# Substitutions in an antibody Fv against a UPF0033 domain-containing protein

The target was a UPF0033 domain-containing protein from Shewanellaceae.

Target sequence: MIIIDLTAYSCPYPLVQTKLNLKQLAVGDKMQLLLSDPGSRQDVPAYLKKTAYPFEIIDDNAQLLSIIVSVI

Starting Fv, numbered sequentially along each chain: VH: QVQLQQSGAELAKPGASVNLSCKASGYNFAIHYLHWVKQRPGQGLEWIGYILAEFDLTSYNQQFKDKATLTADKSSSTAYMQLSRLTYEDSSVYYCARDGSEDWRSPKGIDVWGTGTTVTVSS VL: DVLMTQIPLSLPVSLGDQASISCRSSQNLQDSNGNTYLEWYLQKPGQSPKLLIYKASNRFSGVPDRFSGSGSGTDFTLKISRVEAEDLGVYYCFQPFQTPQTFGSGTKLEIK

Here is the predicted structure of the unmutated complex.
């Protein structure tokens, strides 16, 4: 499982990278996303819900949002 | 030369709907936030919401959630705002505006604004 | 919602004066990485708003160096070292940190 640390970036860059990596992964793969920017912490989960990619919140605190996304 | 060309003035009656358009050129429209901002005559600026067309994502100021509907057409690089159930309070200038950074790594503000579309609601 | 309070609402000046405009947010606009989400816009009479400052203190491209922004947390200031006729208009602070994104009420810079 790859870990993609996007905590240094602002919206919409983390969302662009999320979509790019989803295109490159195969069905059955997982990736972990680390997000810090307030816009990205809102937009990345919203995009995943809209496109029906399952994800699980691992950590959600003042420093970051960590989620695991499953490619189906 | 990044440009946002907004549609012409609208005159409408109370209860009607209007559709405003904002055609973008000179940049990758789909991957920049496009904001809509309201300004009543002689008054300040109110943020309506944004759309991010590549992802079909919108965010709304709650005050406008039942008033404004934001859409976009990537193939024509055009953003749209529909205003419904118009009242006299909706008479304003409406701006579309690009939020953008050339490298997307940090916020750079709303750097390109359209010239505005005036909507007049009158009986 | 983040309330943005600007003072003064009207700022009469003579050309060549130094001007100072204050903006206060009801919440801290700094993220965990230290980025401060505060912008300044100028709307000249009959024109669209134009970006002056982003991230509290960064001048946008083409903005004269007589404009400077400062502050962090909740208290922010825009300064103009020598006011020129082209600087007249309404100044807005703006926070893109939380939804709804919000503008201040504006400060009108006008001739005495």
């Amino acid at each position: 499982m790859i870990i993609i640390d996007l905590t240094a970036y602002s919206c919409p860059y983390p969302l662009v990278q999320t979509k790019l990596n989803l295109k490159q992964l195969a069905v059955g793969d997982k990736m972990q996303l680390l997000l810090s920017d307030p816009g990205s912490r809102q937009d990345v989960p919203a995009y995943l819900k809209k496109t029906a990619y399952p994800f699980e919140i691992i950590d959600d605190n003042a420093q970051l949002l960590s989620i695991i996304v499953s490619v189906i | 030369q990044v440009q946002l060309q907004q549609s012409g003035a609208e005159l409408a009656k109370p209860g009607a709907s209007v559709n405003l358009s904002c055609k973008a050129s000179g940049y990758n429209f789909a991957i920049h936030y496009l904001h809509w901002v309201k300004q009543r005559p002689g008054q300040g600026l109110e943020w309506i919401g944004y759309i991010l067309a590549e992802f079909d994502l919108t965010s709304y100021n709650q005050q406008f959630k039942d008033k404004a509907t934001l859409t976009a057409d990537k193939s024509s690089s055009t953003a749209y705002m529909q205003l419904s159930r118009l009242t006299y309070e909706d008479s304003s200038v409406y701006y579309c505006a690009r939020d953008g950074s050339e490298d997307w790594r940090s916020p750079k503000g709303i750097d390109v604004w359209g010239t505005g579309t005036t909507v007049t609601v009158s009986s | 919602d983040v309330l943005m309070t600007q003072i003064p609402l009207s700022l009469p000046v003579s050309l060549g004066d130094q001007a100072s405009i204050s903006c206060r947010s009801s919440q801290n606009l700094q993220d965990s990485n230290g980025n401060t989400y505060l912008e300044w816009y100028l709307q000249k009479p009959g024109q669209s708003p134009k970006l002056l400052i982003y991230k509290a203190s960064n001048r946008f491209s083409g903005v004269p160096d007589r404009f400077s922004g400062s502050g962090s947390g909740t208290d922010f200031t825009l300064k103009i070292s020598r006011v020129e006729a082209e600087d007249l208009g309404v100044y807005y602070c703006f926070q893109p940190f939380q939804t709804p994104q919000t503008f201040g009420s504006g400060t009108k810079l006008e001739i005495k």

All structures and outcomes below were predicted rather than measured, and real binding may differ.

## Step 1: VH Phe55Gln and Arg105Phe

With VH Phe55Gln and Arg105Phe, computed binding went down sharply. In CDR-H2, Phe55 had rested against target Leu15, Val16, Lys19 and Tyr47, while Arg105 in CDR-H3 had met target Tyr9. The variant could not be placed reliably. A polar amide may have suited that largely nonpolar helical patch poorly, but the two effects were not separated.

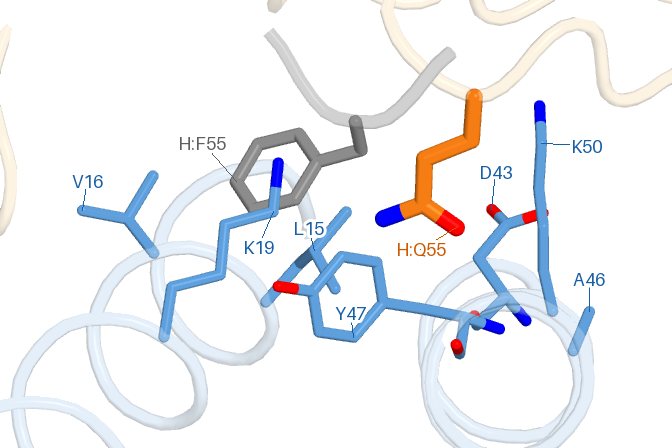
VH Phe55Gln near target Leu15, Val16, Lys19 and Tyr47, with the old side chain gray, the new orange and target residues blue. Only one of the repeated predictions is pictured each time, with dashes for its possible hydrogen bonds; the discussion ignores those that don't recur across predictions.

## Step 2: VH Leu52Pro and Ser106Asp

Combining VH Leu52Pro with Ser106Asp made the modelled interaction far weaker. Leu52 had only grazed target Pro12 and Leu15, and Ser106 target Ser10, so these contacts hardly explained the loss of a dependable binding mode. Proline may have distorted CDR-H2, or the new charge may have disturbed CDR-H3.

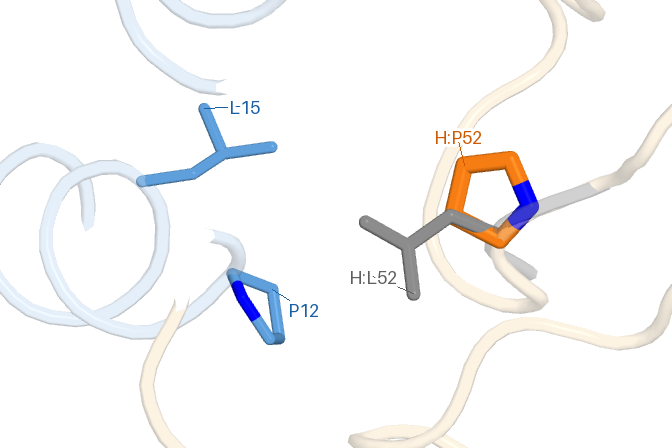
VH Leu52Pro, overlaid on the earlier pose, beside target Pro12 and Leu15.

## Step 3: VH Tyr33Gln and Phe55Leu

The variant carrying VH Tyr33Gln and Phe55Leu greatly underperformed in silico. Tyr33 in CDR-H1 had lain against target Cys11 and Pro12 and hydrogen-bonded to Asp43. Glutamine lacks the ring and reach that allow tyrosine to do both. However, the new contacts were uncertain, and the position 55 substitution could have accounted for the loss.

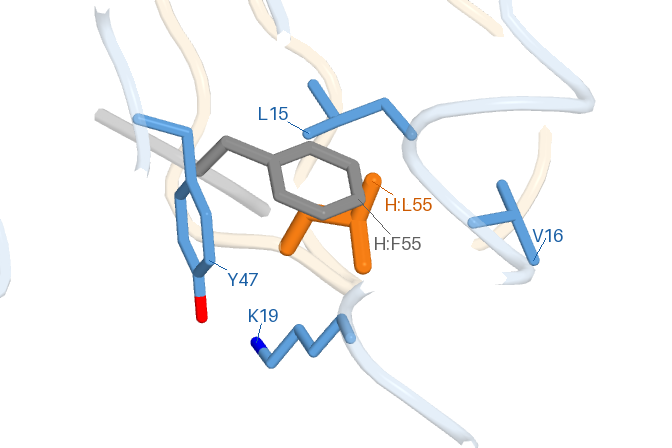
VH Phe55Leu among target Leu15, Val16, Lys19 and Tyr47.

## Step 4: VH Phe55Leu

When VH Phe55Leu was made alone, predicted affinity fell steeply. No well-defined arrangement replaced the ring's packing against target Leu15, Val16, Lys19 and Tyr47. Hydrophobicity alone was apparently insufficient here, and the previous result could not be pinned on VH Gln33.

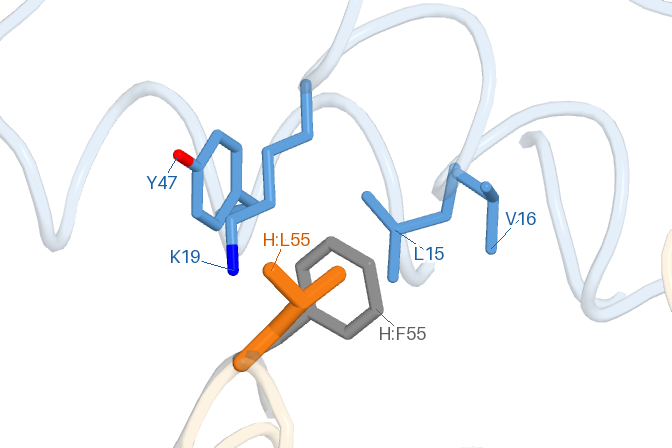
Target Leu15, Val16, Lys19 and Tyr47 around VH Phe55Leu.

## Step 5: VH Arg105Ile

VH Arg105Ile left computed binding essentially unchanged. Isoleucine leaned on target Tyr9 as arginine had, suggesting that this contact needed an aliphatic surface more than a charge. VH Tyr50 and Ser59 gained hydrogen bonds to target Gln42, and VH Tyr33 gained packing with target Asp43, without net benefit. The starting Fv remained the working design.

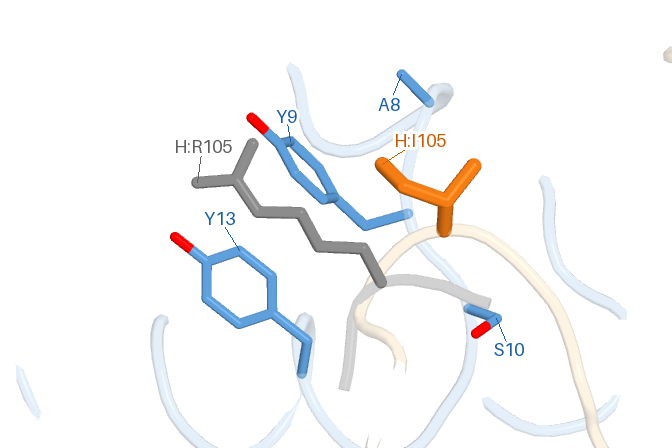
VH Arg105Ile beside target Ala8, Tyr9, Ser10 and Tyr13.

## Step 6: VH Tyr33His and Leu57Asp

An Fv with VH Tyr33His and Leu57Asp was expected to be a much weaker binder. Leu57 in CDR-H2 had covered target Asp43 and Ala46, so aspartate there probably brought two negative charges together. Histidine might also have been too short to preserve tyrosine's hydrogen bond to Asp43. The modelled complex was too uncertain to confirm either idea.

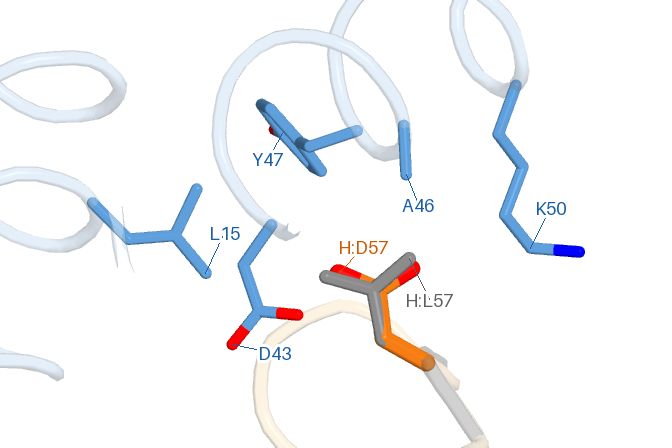
VH Leu57Asp, superimposed on the earlier pose, near target Asp43, Ala46 and Tyr47.

## Step 7: VH Leu57Phe and VL Phe97Tyr

Predicted affinity fell markedly after VH Leu57Phe and VL Phe97Tyr. Leucine had contacted target Asp43 and Ala46, and Phe97 in CDR-L3 had sat against target Pro38, but the variant had no trustworthy placement. Either the added bulk in VH or the new hydroxyl in VL could have been responsible.

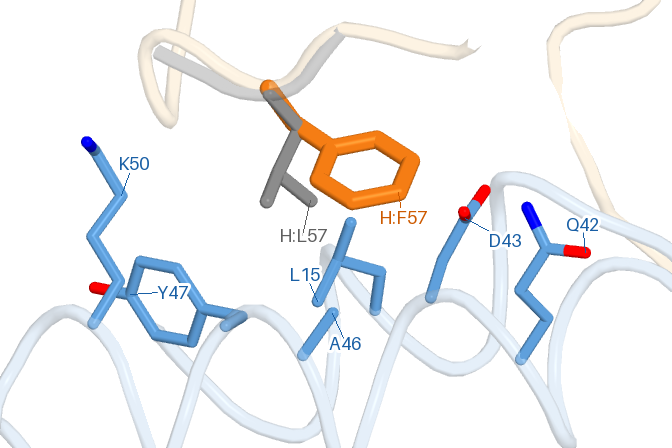
VH Leu57Phe, laid over the earlier pose, near target Leu15, Asp43, Ala46 and Tyr47.

## Step 8: VH Tyr33Arg and Leu57Val

The modelled interaction got weaker with VH Tyr33Arg and Leu57Val. Arginine could in principle pair with target Asp43, which both original residues had touched, but no reliable geometry emerged. Removing the ring from target Cys11 and Pro12, or shortening the side chain beside target Ala46, may have outweighed any attraction.

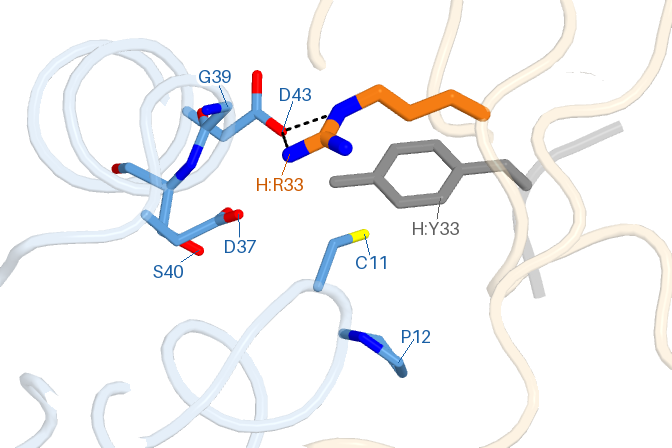
VH Tyr33Arg near target Cys11, Pro12, Asp37 and Asp43.

## Step 9: VL Asp31Phe and Tyr37Ser

Two CDR-L1 substitutions, VL Asp31Phe and Tyr37Ser, sent computed binding far down. Both original residues had touched target Pro38, and the tyrosine had also hydrogen-bonded to target Asp37. Serine probably could not span that distance, and phenylalanine may have crowded the proline, although the variant's contacts remained unresolved.

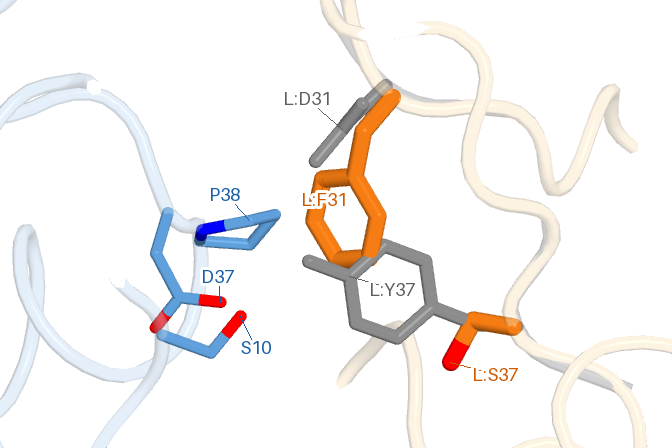
VL Asp31Phe and Tyr37Ser, overlaid on the earlier pose, with target Ser10, Asp37 and Pro38.

## Step 10: VH Glu54Tyr

On its own, VH Glu54Tyr underperformed in silico by a wide margin. This CDR-H2 glutamate had held target Lys19 through a salt bridge and a backbone hydrogen bond. With tyrosine, the Fv found no convincing position, plausibly because a bulky neutral ring had replaced a complementary charge.

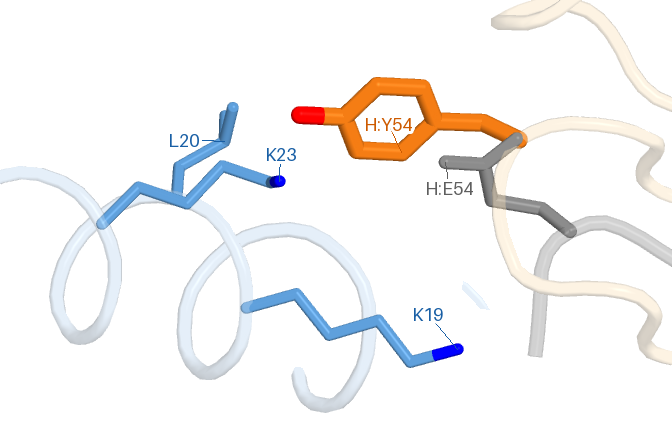
VH Glu54Tyr beside target Lys19, Leu20 and Lys23.

## Step 11: VL Thr99Ser

Predicted affinity held roughly steady with VL Thr99Ser. Both residues made only glancing contact from CDR-L3 to target Gln42, so threonine's methyl group seemed dispensable. VH Tyr33 gained packing against target Asp43, but the substitution was not retained.

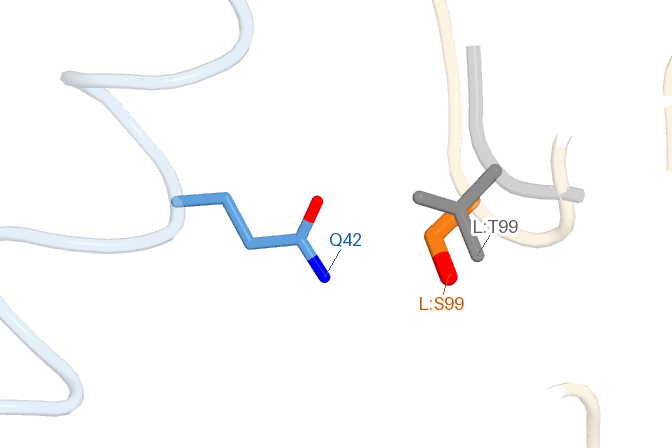
VL Thr99Ser next to target Gln42.

## Step 12: VH Asp56Leu and VL Tyr37Phe

Together, VH Asp56Leu and VL Tyr37Phe produced a much weaker modelled interaction. The first removed the carboxylate that had paired with target Lys50, and the second removed the hydroxyl that had bonded to target Asp37. Either loss might have mattered, and the complex was too poorly defined to show whether the ring still met target Pro38.

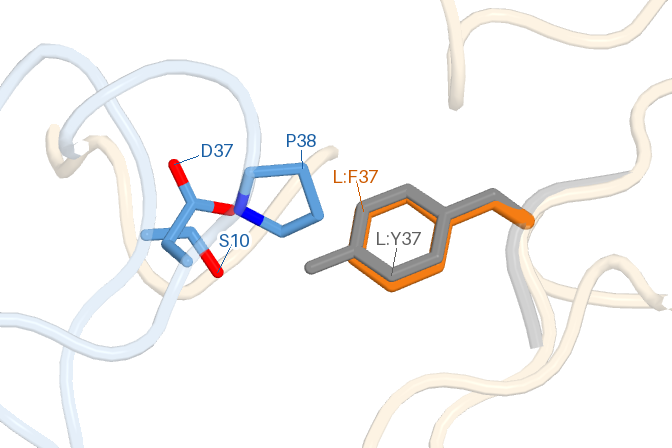
VL Tyr37Phe, superimposed on the earlier pose, with target Ser10, Asp37 and Pro38.

## Step 13: VH Phe55Val

With VH Phe55Val, computed binding went up sharply, and the variant became the working design. Valine kept contact with target Leu15, Lys19 and Tyr47, gave up Val16 and added a backbone hydrogen bond to Lys50. VH Leu52 now packed against target Pro12 and Leu15, and VH Tyr50 against target Asp43. VH Asp56 lost its packing with target Lys50, and VL Asn33 its hydrogen bond to target Ser36.

Since leucine had done so poorly, merely removing the ring could not explain the gain. Valine's short, beta-branched shape may have let CDR-H2 settle closer to the helices.

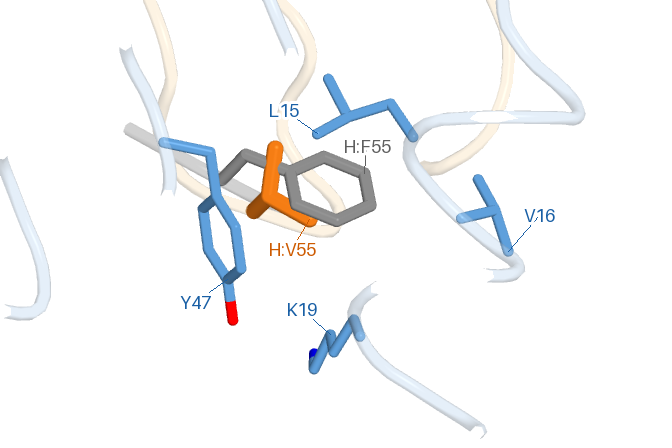
VH Phe55Val among target Leu15, Val16, Lys19 and Tyr47.

## Step 14: VH Pro107Leu and VL Phe97Met

Adding VH Pro107Leu and VL Phe97Met gave an Fv expected to be a far weaker binder than the new working design. Pro107 had only brushed target Ser10, whereas Phe97 had pressed against target Pro38. No credible binding mode remained. The proline may have shaped CDR-H3, and flexible methionine may have been a poor replacement for a flat ring.

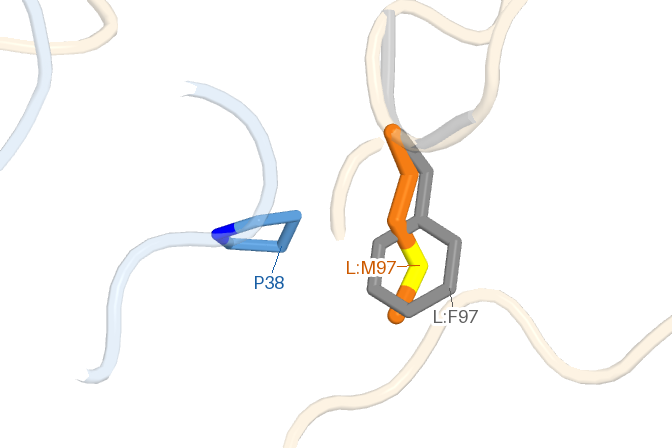
VL Phe97Met, laid over the earlier pose, beside target Pro38.

## Step 15: VH Ile31Leu and Leu57Phe

Predicted affinity rose with VH Ile31Leu and Leu57Phe, and both entered the working design. Leu31 in CDR-H1, like isoleucine, only skimmed target Pro12 and Val16. Phe57 kept leucine's contacts with target Asp43, Ala46 and Tyr47 and also reached Leu15. VH Glu54 gained packing with target Val16, and VL Thr99 a backbone hydrogen bond to target Gln42. The salt bridges to target Lys19 and Lys50 disappeared, as did the packing of VH Val55 against target Tyr47.

The ring's broader coverage was a plausible cause, though it was not isolated. The contrast with step 7 could have reflected the different partner substitution or the presence of VH Val55.

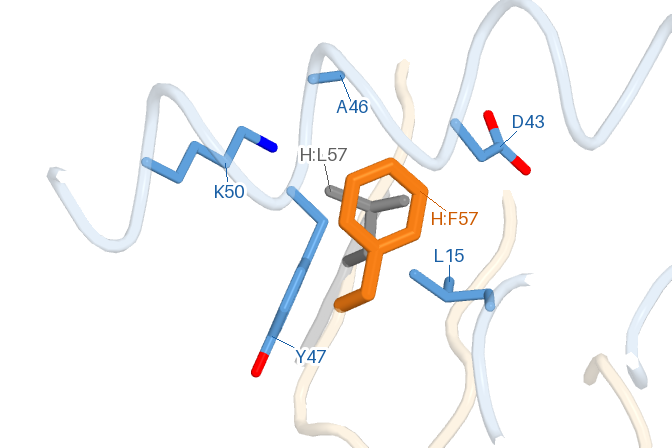
VH Leu57Phe near target Leu15, Asp43, Ala46, Tyr47 and Lys50.

## Step 16: VH Leu31Ile and VL Phe97Ala

The reversion VH Leu31Ile, paired with VL Phe97Ala, underperformed in silico and was not kept. Ile31 retained only a faint contact with target Pro12. Ala97 scarcely reached target Pro38, Gly39 and Gln42, whereas the ring had packed against Pro38. That loss seemed the likelier cause, although the reversion could have contributed. Renewed packing of VH Arg105 against target Tyr9 did not compensate.

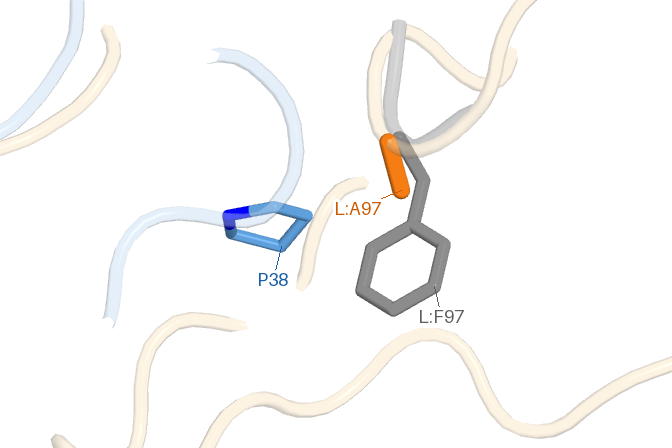
VL Phe97Ala beside target Pro38.

## Step 17: VH Tyr33Arg

The modelled interaction became far weaker with VH Tyr33Arg alone, leaving the working design unchanged. Tyrosine's packing against target Cys11 and Pro12 and its hydrogen bond to Asp43 had no clear counterpart in the uncertain complex. A positive charge apparently could not stand in for a rigid ring bearing a hydroxyl.

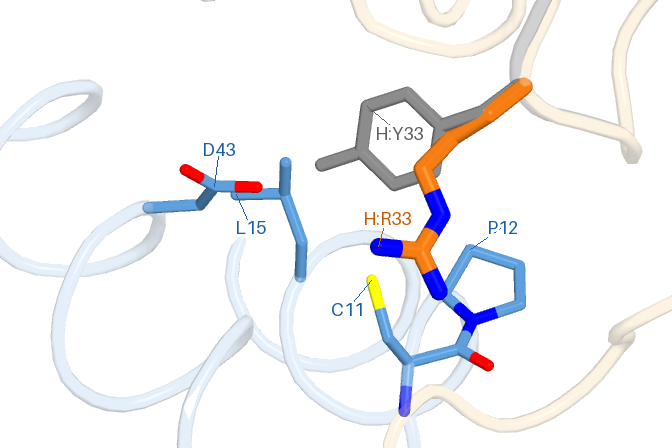
VH Tyr33Arg, overlaid on the earlier pose, with target Cys11, Pro12, Leu15 and Asp43.

## The design with VH Ile31Leu, Phe55Val and Leu57Phe

The best design came from step 15 and carried VH Ile31Leu, Phe55Val and Leu57Phe. It was expected to be a much stronger binder than the starting Fv, and its interface was modelled with confidence.

Final sequence: VH: QVQLQQSGAELAKPGASVNLSCKASGYNFALHYLHWVKQRPGQGLEWIGYILAEVDFTSYNQQFKDKATLTADKSSSTAYMQLSRLTYEDSSVYYCARDGSEDWRSPKGIDVWGTGTTVTVSS VL: DVLMTQIPLSLPVSLGDQASISCRSSQNLQDSNGNTYLEWYLQKPGQSPKLLIYKASNRFSGVPDRFSGSGSGTDFTLKISRVEAEDLGVYYCFQPFQTPQTFGSGTKLEIK

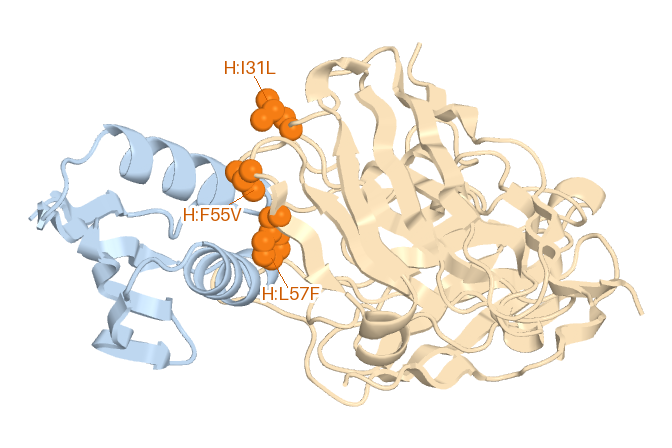
The final complex, with the target pale blue, the binder pale orange and side chains that differ from the start as orange spheres.

On the target's helices, the predictions favored a closely fitted, nonpolar CDR-H2: compact VH Val55 against target Leu15, Val16 and Lys19, aromatic VH Phe57 across target Leu15, Asp43, Ala46 and Tyr47, and VH Leu52 against target Pro12 and Leu15. Target Asp43 took hydrogen bonds from VH Tyr33 and Tyr50, while target Lys19 and Lys50 were hydrogen-bonded by the VH Glu54 backbone and VH Thr58, respectively. The original salt bridges proved unnecessary in this model.

Around target Pro38, the predictions favored keeping the rings of VL Tyr37 and Phe97, with the tyrosine bonded to target Asp37 and VL Thr99 to target Gln42. VH Trp104, which was never varied, covered target Tyr9 and Tyr13, and the CDR-H3 backbone engaged target Ser10.

The clearest choices to avoid, each tested alone, were arginine at VH 33, tyrosine at VH 54 and leucine at VH 55. Paired substitutions argued more tentatively against proline at VH 52, glutamine at VH 55, aspartate at VH 57 and replacing either of those VL aromatics. Overall, the predictions favored precise side-chain shape over hydrophobicity alone, with hydroxyl-bearing rings kept beside the target's two interface aspartates.